A nanobody interface with an anti-sigma factor antagonist

The target is an anti-sigma factor antagonist from an Acidobacteriota bacterium, possibly a single domain of the protein. The site spans strands near its N-terminus and a neighboring helical surface. All structures and outcomes here are computational predictions, untested by experiment.

Target sequence: MGLQISIRESADVTILDLQGKATIGVDGDLLSVQLKKLVAKGVRKLLLNLEDVTQLDSSGISAVVGTYVSLSRQGGSLKLLCPGGRVHDVLRVIRLADFIPTFENETQALASFRPQGYAAKP

Starting nanobody: QVQLVESGGGLVQAGGSLRLSCAVSGRTFLPFSMGWFRQAPGKEREFVATIEVLDDSTLYADSVKGRFTISRDTAKNMVFLQMNSLKIEDTALYYCAVRGTISVGSGRDSSEYDYWGQGTQVTVSS

Predicted structure:
């Protein structure tokens, strides 16, 4: 089975849960199209959950990077959730996590979209 | 969990109109597509219409094009089917369906839809 995508919302953050292969061809095209639709619809805070992604090639990476750039230009942000899954080491090797904020924990990732609170915030 | 509740079915004379509604509950869940299928007695469930939530694009079965209109209420997570110029052949149990997980597909196959309502009966009389 190729790529499957589902969407969740938490406050003003849109969460995209990906499962399977984000690779060149119809699956990479599916990912690219859905990301563009989300940005066009006005999504500005996007969390891409890679936990269940089994394969990520240059096509999938290009879709993610292109969306990151597009959101950044519009005052939004793209962040990654990758809790040590199958592509975690790939993200590190290709250095994607060096410029796209990447988190291992969903709660932490969601909190990062809010302005940093005061020191009293736990 | 996701729950779908259809309403608006009933008995109508041929040439008449009905508007079906479907309420989808599940605040943390955003469907990719919302649609309508129907099943007449002794027949397989067939695609009627679908609307994509992200860009509001629509698809219709050829048998209903120009007579039925699918729409949705973004704020209330509802989908509607306006059925005009009804024919006896439109008599069926109408199901609301939601595509919560998307993969490569046309949006016309019932297997692409994760969640289903119980259906609302539409009966068109001569």
């Amino acid at each position: 089975m190729g790529l499957q995508i589902s969407i969740r919302e938490s406050a003003d953050v849109t969460i995209l849960d990906l499962q399977g292969k984000a690779t060149i061809g119809v699956d990479g095209d599916l990912l690219s199209v859905q990301l563009k639709k989300l940005v066009a619809k006005g999504v500005r805070k996007l969390l891409l959950n890679l936990e269940d992604v089994t394969q990520l090639d240059s096509s999938g990476i290009s879709a993610v990077v292109g969306t990151y750039v597009s959101l950044s230009r519009q005052g939004g942000s793209l962040k990654l959730l990758c809790p040590g899954g199958r592509v975690h080491d790939v993200l590190r090797v290709i250095r994607l996590a060096d410029f796209i904020p990447t988190f291992e924990n969903e709660t932490q990732a969601l909190a990062s979209f809010r302005p940093q609170g005061y020191a009293a915030k736990p | 969990q996701v729950q779908l509740v259809e309403s608006g079915g009933g008995l109508v004379q041929a040439g008449g109109s009905l508007r079906l509604s479907c309420a989808v509950s599940g605040r943390t869940f955003l469907p990719f597509s919302m649609g309508w299928f129907r099943q007449a007695p002794g027949k397989e469930r067939e695609f009627v219409a679908t609307i994509e939530v992200l860009d509001d694009s629509t698809l219709y079965a050829d048998s209903v094009k120009g007579r039925f209109t699918i729409s949705r209420d973004t704020a209330k997570n509802m989908v509607f089917l306006q059925m005009n110029s009804l024919k006896i052949e439109d008599t069926a149990l109408y199901y609301c369906a939601v595509r919560g997980t998307i993969s490569v597909g046309s949006g016309r196959d019932s297997s692409e839809y994760d969640y289903w309502g119980q259906g609302t009966q539409v009966t068109v009389s001569s």

Numbering runs sequentially along each chain, without an antibody scheme. The binder's CDR1 and CDR3 form backbone hydrogen bonds with target strand residues I7 and I5, respectively, while CDR2 meets helical K37, L38 and K41. Each mutant is built on and compared with the incumbent, the best design so far.

The first mutant changes V to A at position 104 in CDR3, where valine packs against target V26 and L30. This appears to leave modeled binding about the same, and the incumbent stays. Alanine retains only V26, suggesting that the contact with target L30 is dispensable here.

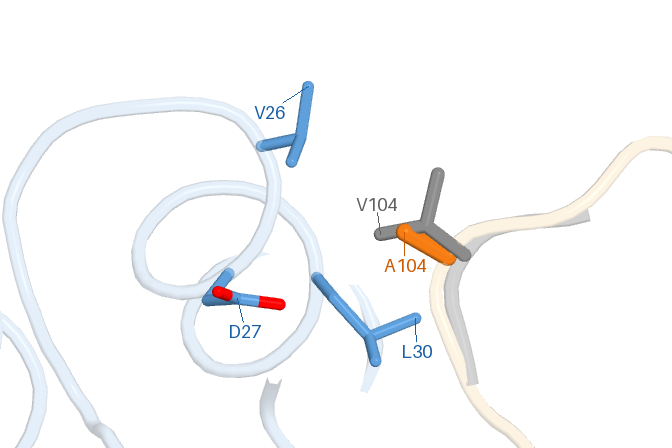
V to A at position 104 near target V26, D27 and L30, with the old side chain gray, the new orange and target residues blue. Each close-up shows one of several predicted models, with close polar atoms joined by dashes; the description keeps to bonds found in a majority of the models.

Next is I to L at position 102 in CDR3, where isoleucine touches target I5 and L30. The leucine form is predicted to grip more tightly and becomes the incumbent. It keeps the backbone bond to I5 but packs against target L30 and Q34, so branching farther from the backbone may suit the helical surface.

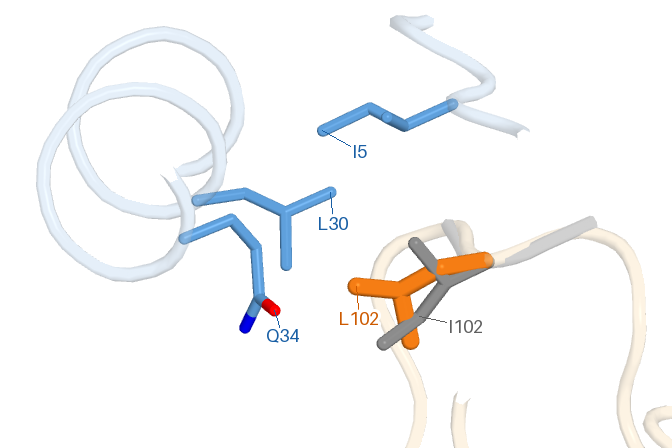
I to L at position 102 near target I5, L30 and Q34.

The change F to N at position 32 replaces a CDR1 ring lying against target I5, S6, I7 and Q34. Relative to the incumbent, it is predicted to bind far worse. No reliable binding mode emerges, plausibly because a small amide cannot cover the isoleucines.

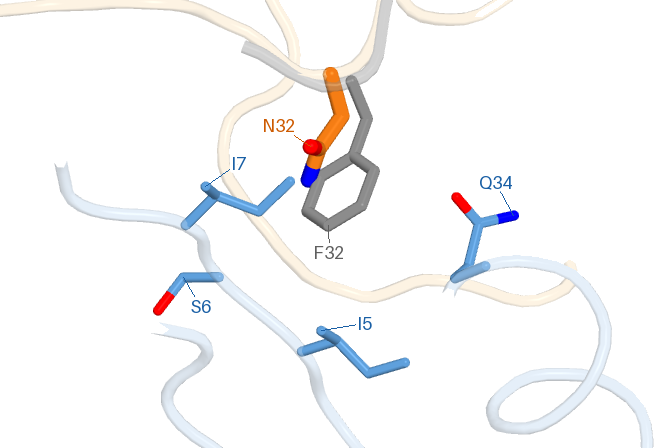
F to N at position 32, overlaid on the earlier pose, with target I5, S6, I7 and Q34.

With V to L at position 104, the contact with target V26 and L30 passes to a larger residue. Modeled binding is severely impaired, and the binder's placement becomes uncertain. Since alanine is tolerated, space here is probably limited.

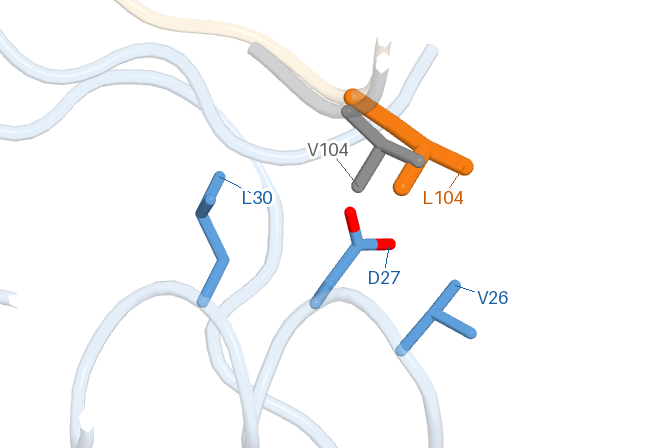
V to L at position 104 near target V26, D27 and L30.

One mutant combines L to I at position 30, D to G at 55, G to K at 100 and T to S at 101. Binder L30 contacts target I7, D55 pairs with K37, G100 grazes I5 and S6, and T101 rests on Q4. This form is predicted to grip less tightly and is dropped. I30 adds packing on target E9, and K100 remains peripheral, but the K37 salt bridge, the Q4 packing and V104's contact with target L30 disappear. These losses may matter, although no single change can be blamed.

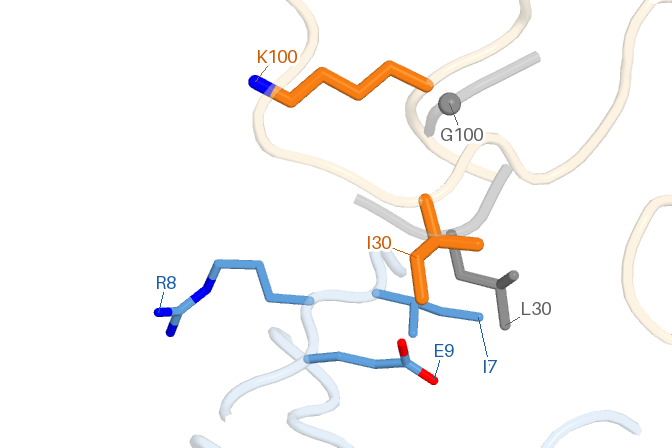
L to I at position 30 and G to K at 100, with target I7, R8 and E9.

In CDR2, L to I at position 54 alters a residue packed against target K37, L38 and K41. Compared with the incumbent, predicted binding is much worse. The complex cannot be modeled with confidence, suggesting that hydrophobicity is insufficient without leucine's shape.

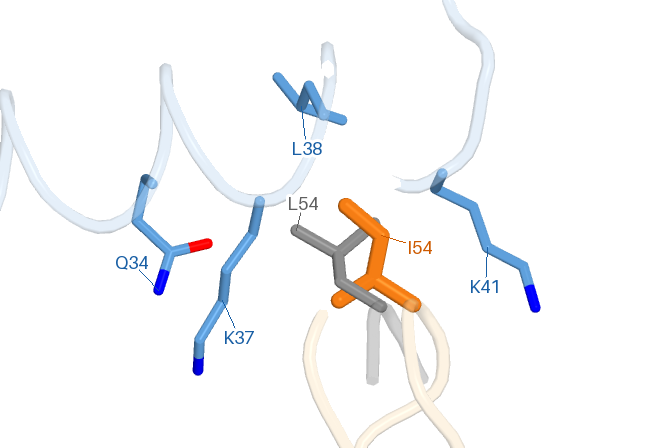
L to I at position 54 near target Q34, K37, L38 and K41.

The change F to S at position 32 removes the ring from target I5, S6, I7 and Q34. It appears to impair modeled binding greatly. No dependable arrangement is found, and serine presumably leaves the nonpolar patch unfilled.

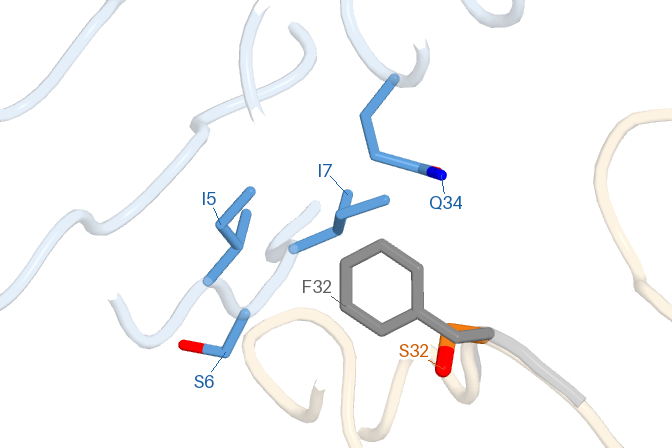
F to S at position 32, overlaid on the earlier pose, with target I5, S6, I7 and Q34.

Another mutant changes L to Q at position 54, at the contact with target K37, L38 and K41. The glutamine form is expected to grip far less tightly. Its docking is uncertain, perhaps because a polar tip suits neither L38 nor the lysines' hydrocarbon stems.

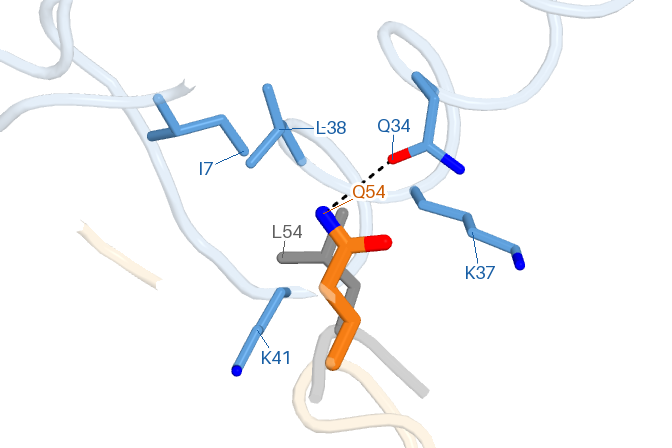
L to Q at position 54 near target I7, Q34, K37, L38 and K41.

The change L to F at position 54 offers the same target residues an aromatic ring. Against the incumbent, predicted binding is far poorer. No convincing complex forms, possibly because the ring is too bulky for leucine's niche.

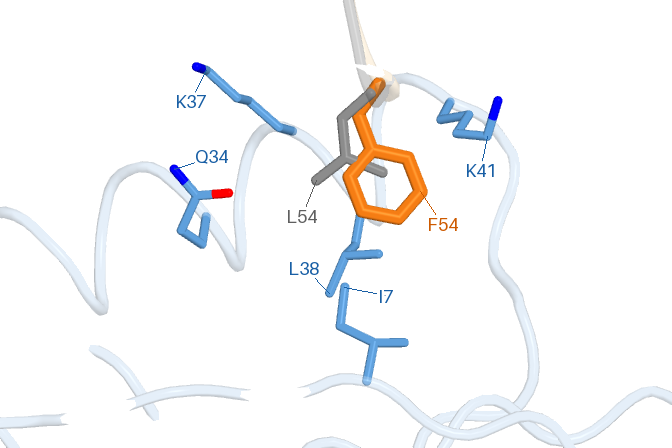
L to F at position 54, overlaid on the earlier pose, with target I7, Q34, K37, L38 and K41.

With F to Y at position 32, the ring against target I5, S6, I7 and Q34 gains a hydroxyl. Modeled binding suffers heavily, and the placement is unreliable. The hydroxyl may lack room or a polar partner.

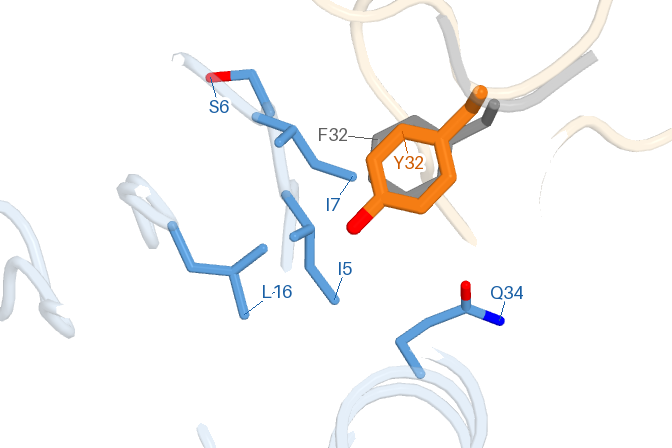
F to Y at position 32 near target I5, S6, I7, L16 and Q34.

The change L to T at position 30 concerns the binder residue that packs on target I7 and bonds to its backbone. The threonine form is predicted to grip more tightly and becomes the incumbent. It preserves both interactions and adds a hydrogen bond to target E9, suggesting that this strand edge accommodates a small polar group.

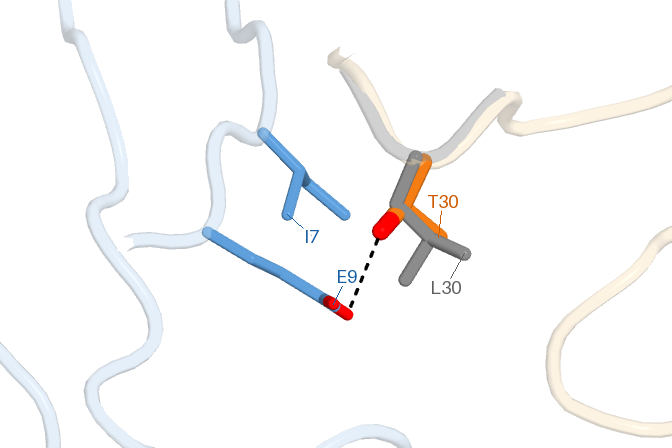
L to T at position 30 near target I7 and E9.

Next door, F to Y at position 29 modifies a ring that only brushes target I7. Relative to the incumbent, it is predicted to bind far worse. No trustworthy binding mode results, which the slight original contact does not explain.

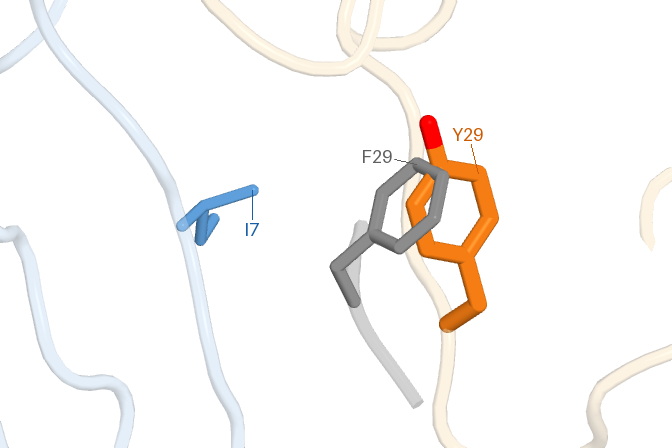
F to Y at position 29 near target I7.

The change F to L at position 32 sets an aliphatic residue against target I5, S6, I7 and Q34. It appears to weaken modeled binding sharply, leaving the complex poorly defined. Phenylalanine's flat shape and size thus seem to matter beyond its hydrophobicity.

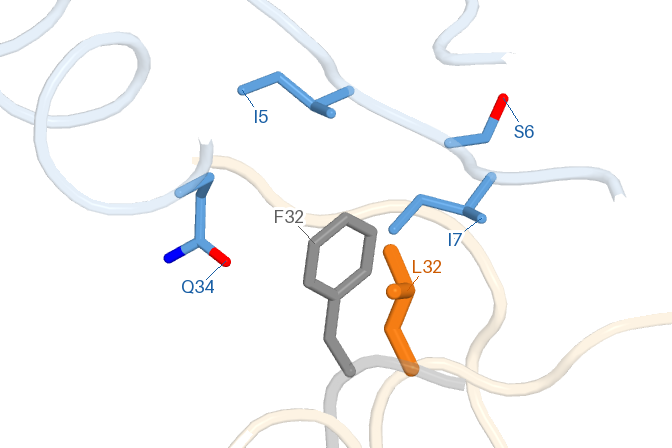
F to L at position 32 near target I5, S6, I7 and Q34.

A combined mutant carries F to Y at position 29, V to T at 53, G to V at 100 and S to T at 103. The old residues only graze the target: F29 at I7, V53 at K41, G100 at I5 and S6, and S103 at L3, Q4 and L30. This form is predicted to grip more tightly, and all four changes enter the incumbent. Y29 packs along target S6, I7 and R8 and hydrogen-bonds to D17, T103 packs on Q4, and L54 reaches I7, while T53 and V100 stay marginal. The T30 bond to E9 and a salt bridge from binder E52 to K37 are lost. Since Y29 alone fares badly, its companions may help seat it, but credit belongs to the set.

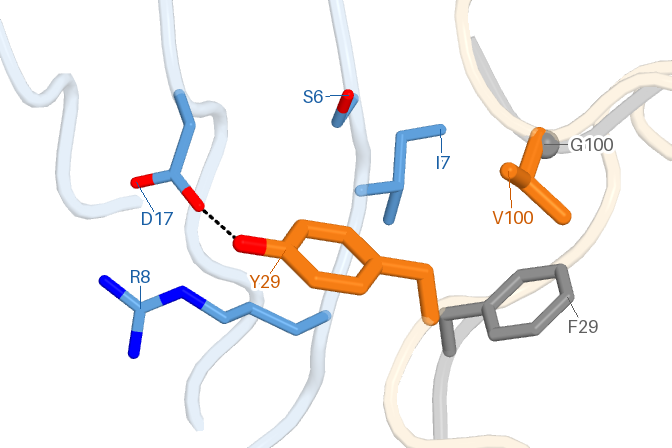
F to Y at position 29 and G to V at 100, with target S6, I7, R8 and D17.

The change L to E at position 54 introduces charge where leucine now touches target I7, K37 and L38. Predicted binding falls far below the incumbent's. Glutamate forms a salt bridge with K37 and packs on K37 and K41, but leaves I7 and L38. Binder D55 also loses K37, and F32 loses Q34. The new ion pair apparently displaces an existing one while sacrificing nonpolar packing.

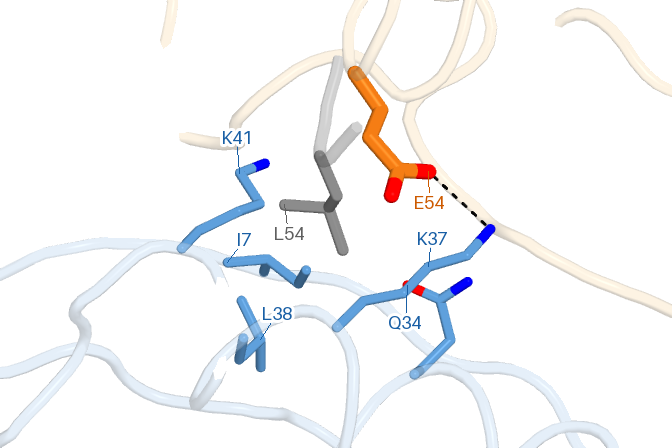
L to E at position 54 near target I7, Q34, K37, L38 and K41.

With T to N at position 30, an amide replaces the threonine resting on target I7. Modeled binding appears essentially unaffected, and threonine is retained. Asparagine keeps the backbone bond and hydrogen-bonds to E9, perhaps offsetting the I7 packing lost both here and at L54.

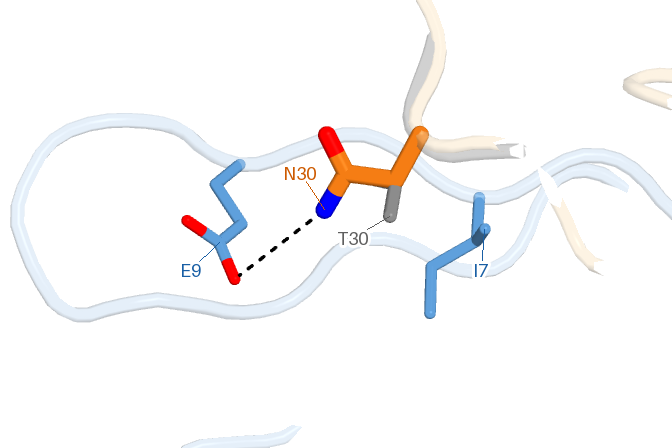
T to N at position 30 near target I7 and E9.

The change R to I at position 99 involves a CDR3 residue with no persistent target contact. The isoleucine form is predicted to grip more tightly and becomes the incumbent. It makes no stable contact either, yet E52 regains its salt bridge with target K37, and T101 hydrogen-bonds to S6. The effect is probably indirect, perhaps through loop conformation.

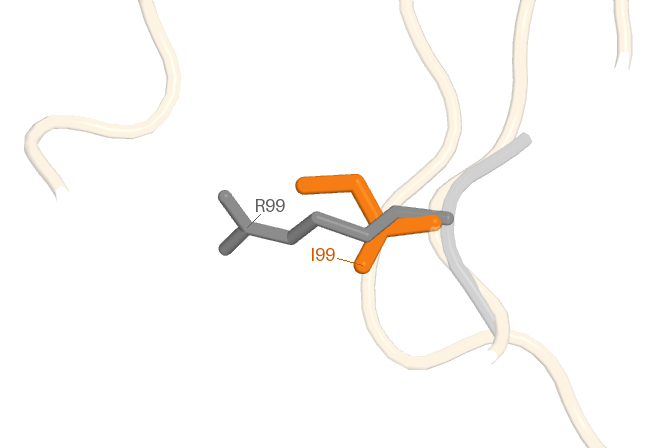
R to I at position 99, with no target residue close enough to be drawn.

This incumbent, carrying Y29, T30, T53, I99, V100, L102 and T103, is the best design overall. It is predicted to bind far better than the starting nanobody, with a confidently modeled interface.

Final nanobody: QVQLVESGGGLVQAGGSLRLSCAVSGRTYTPFSMGWFRQAPGKEREFVATIETLDDSTLYADSVKGRFTISRDTAKNMVFLQMNSLKIEDTALYYCAVIVTLTVGSGRDSSEYDYWGQGTQVTVSS

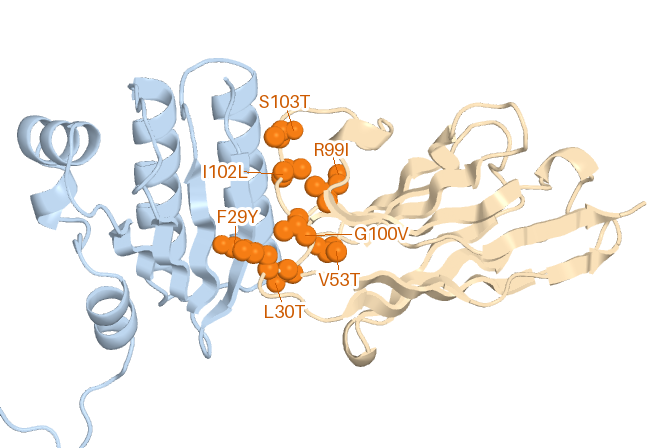
The final complex, with the target pale blue, the binder pale orange and side chains differing from the start as orange spheres.

The predictions favor a binder that pairs its backbone with target I5 and I7 through positions 102 and 30, and covers the nearby nonpolar surface with precisely shaped side chains. F32 and L54 tolerate none of the replacements tried, even conservative ones. Position 102 prefers leucine to isoleucine, position 30 suits a small polar residue, and position 104 accepts valine or alanine. Acidic E52 and D55 complement target K37, while T101 and T103 cover Q4. Tyrosine at 29 reaches target D17 but is favored only alongside its companion changes, and isoleucine is preferred to arginine at 99. The changes to avoid are leucine at 104, any loss or elaboration of the ring at 32, and trading the packing at 54 for polarity or charge.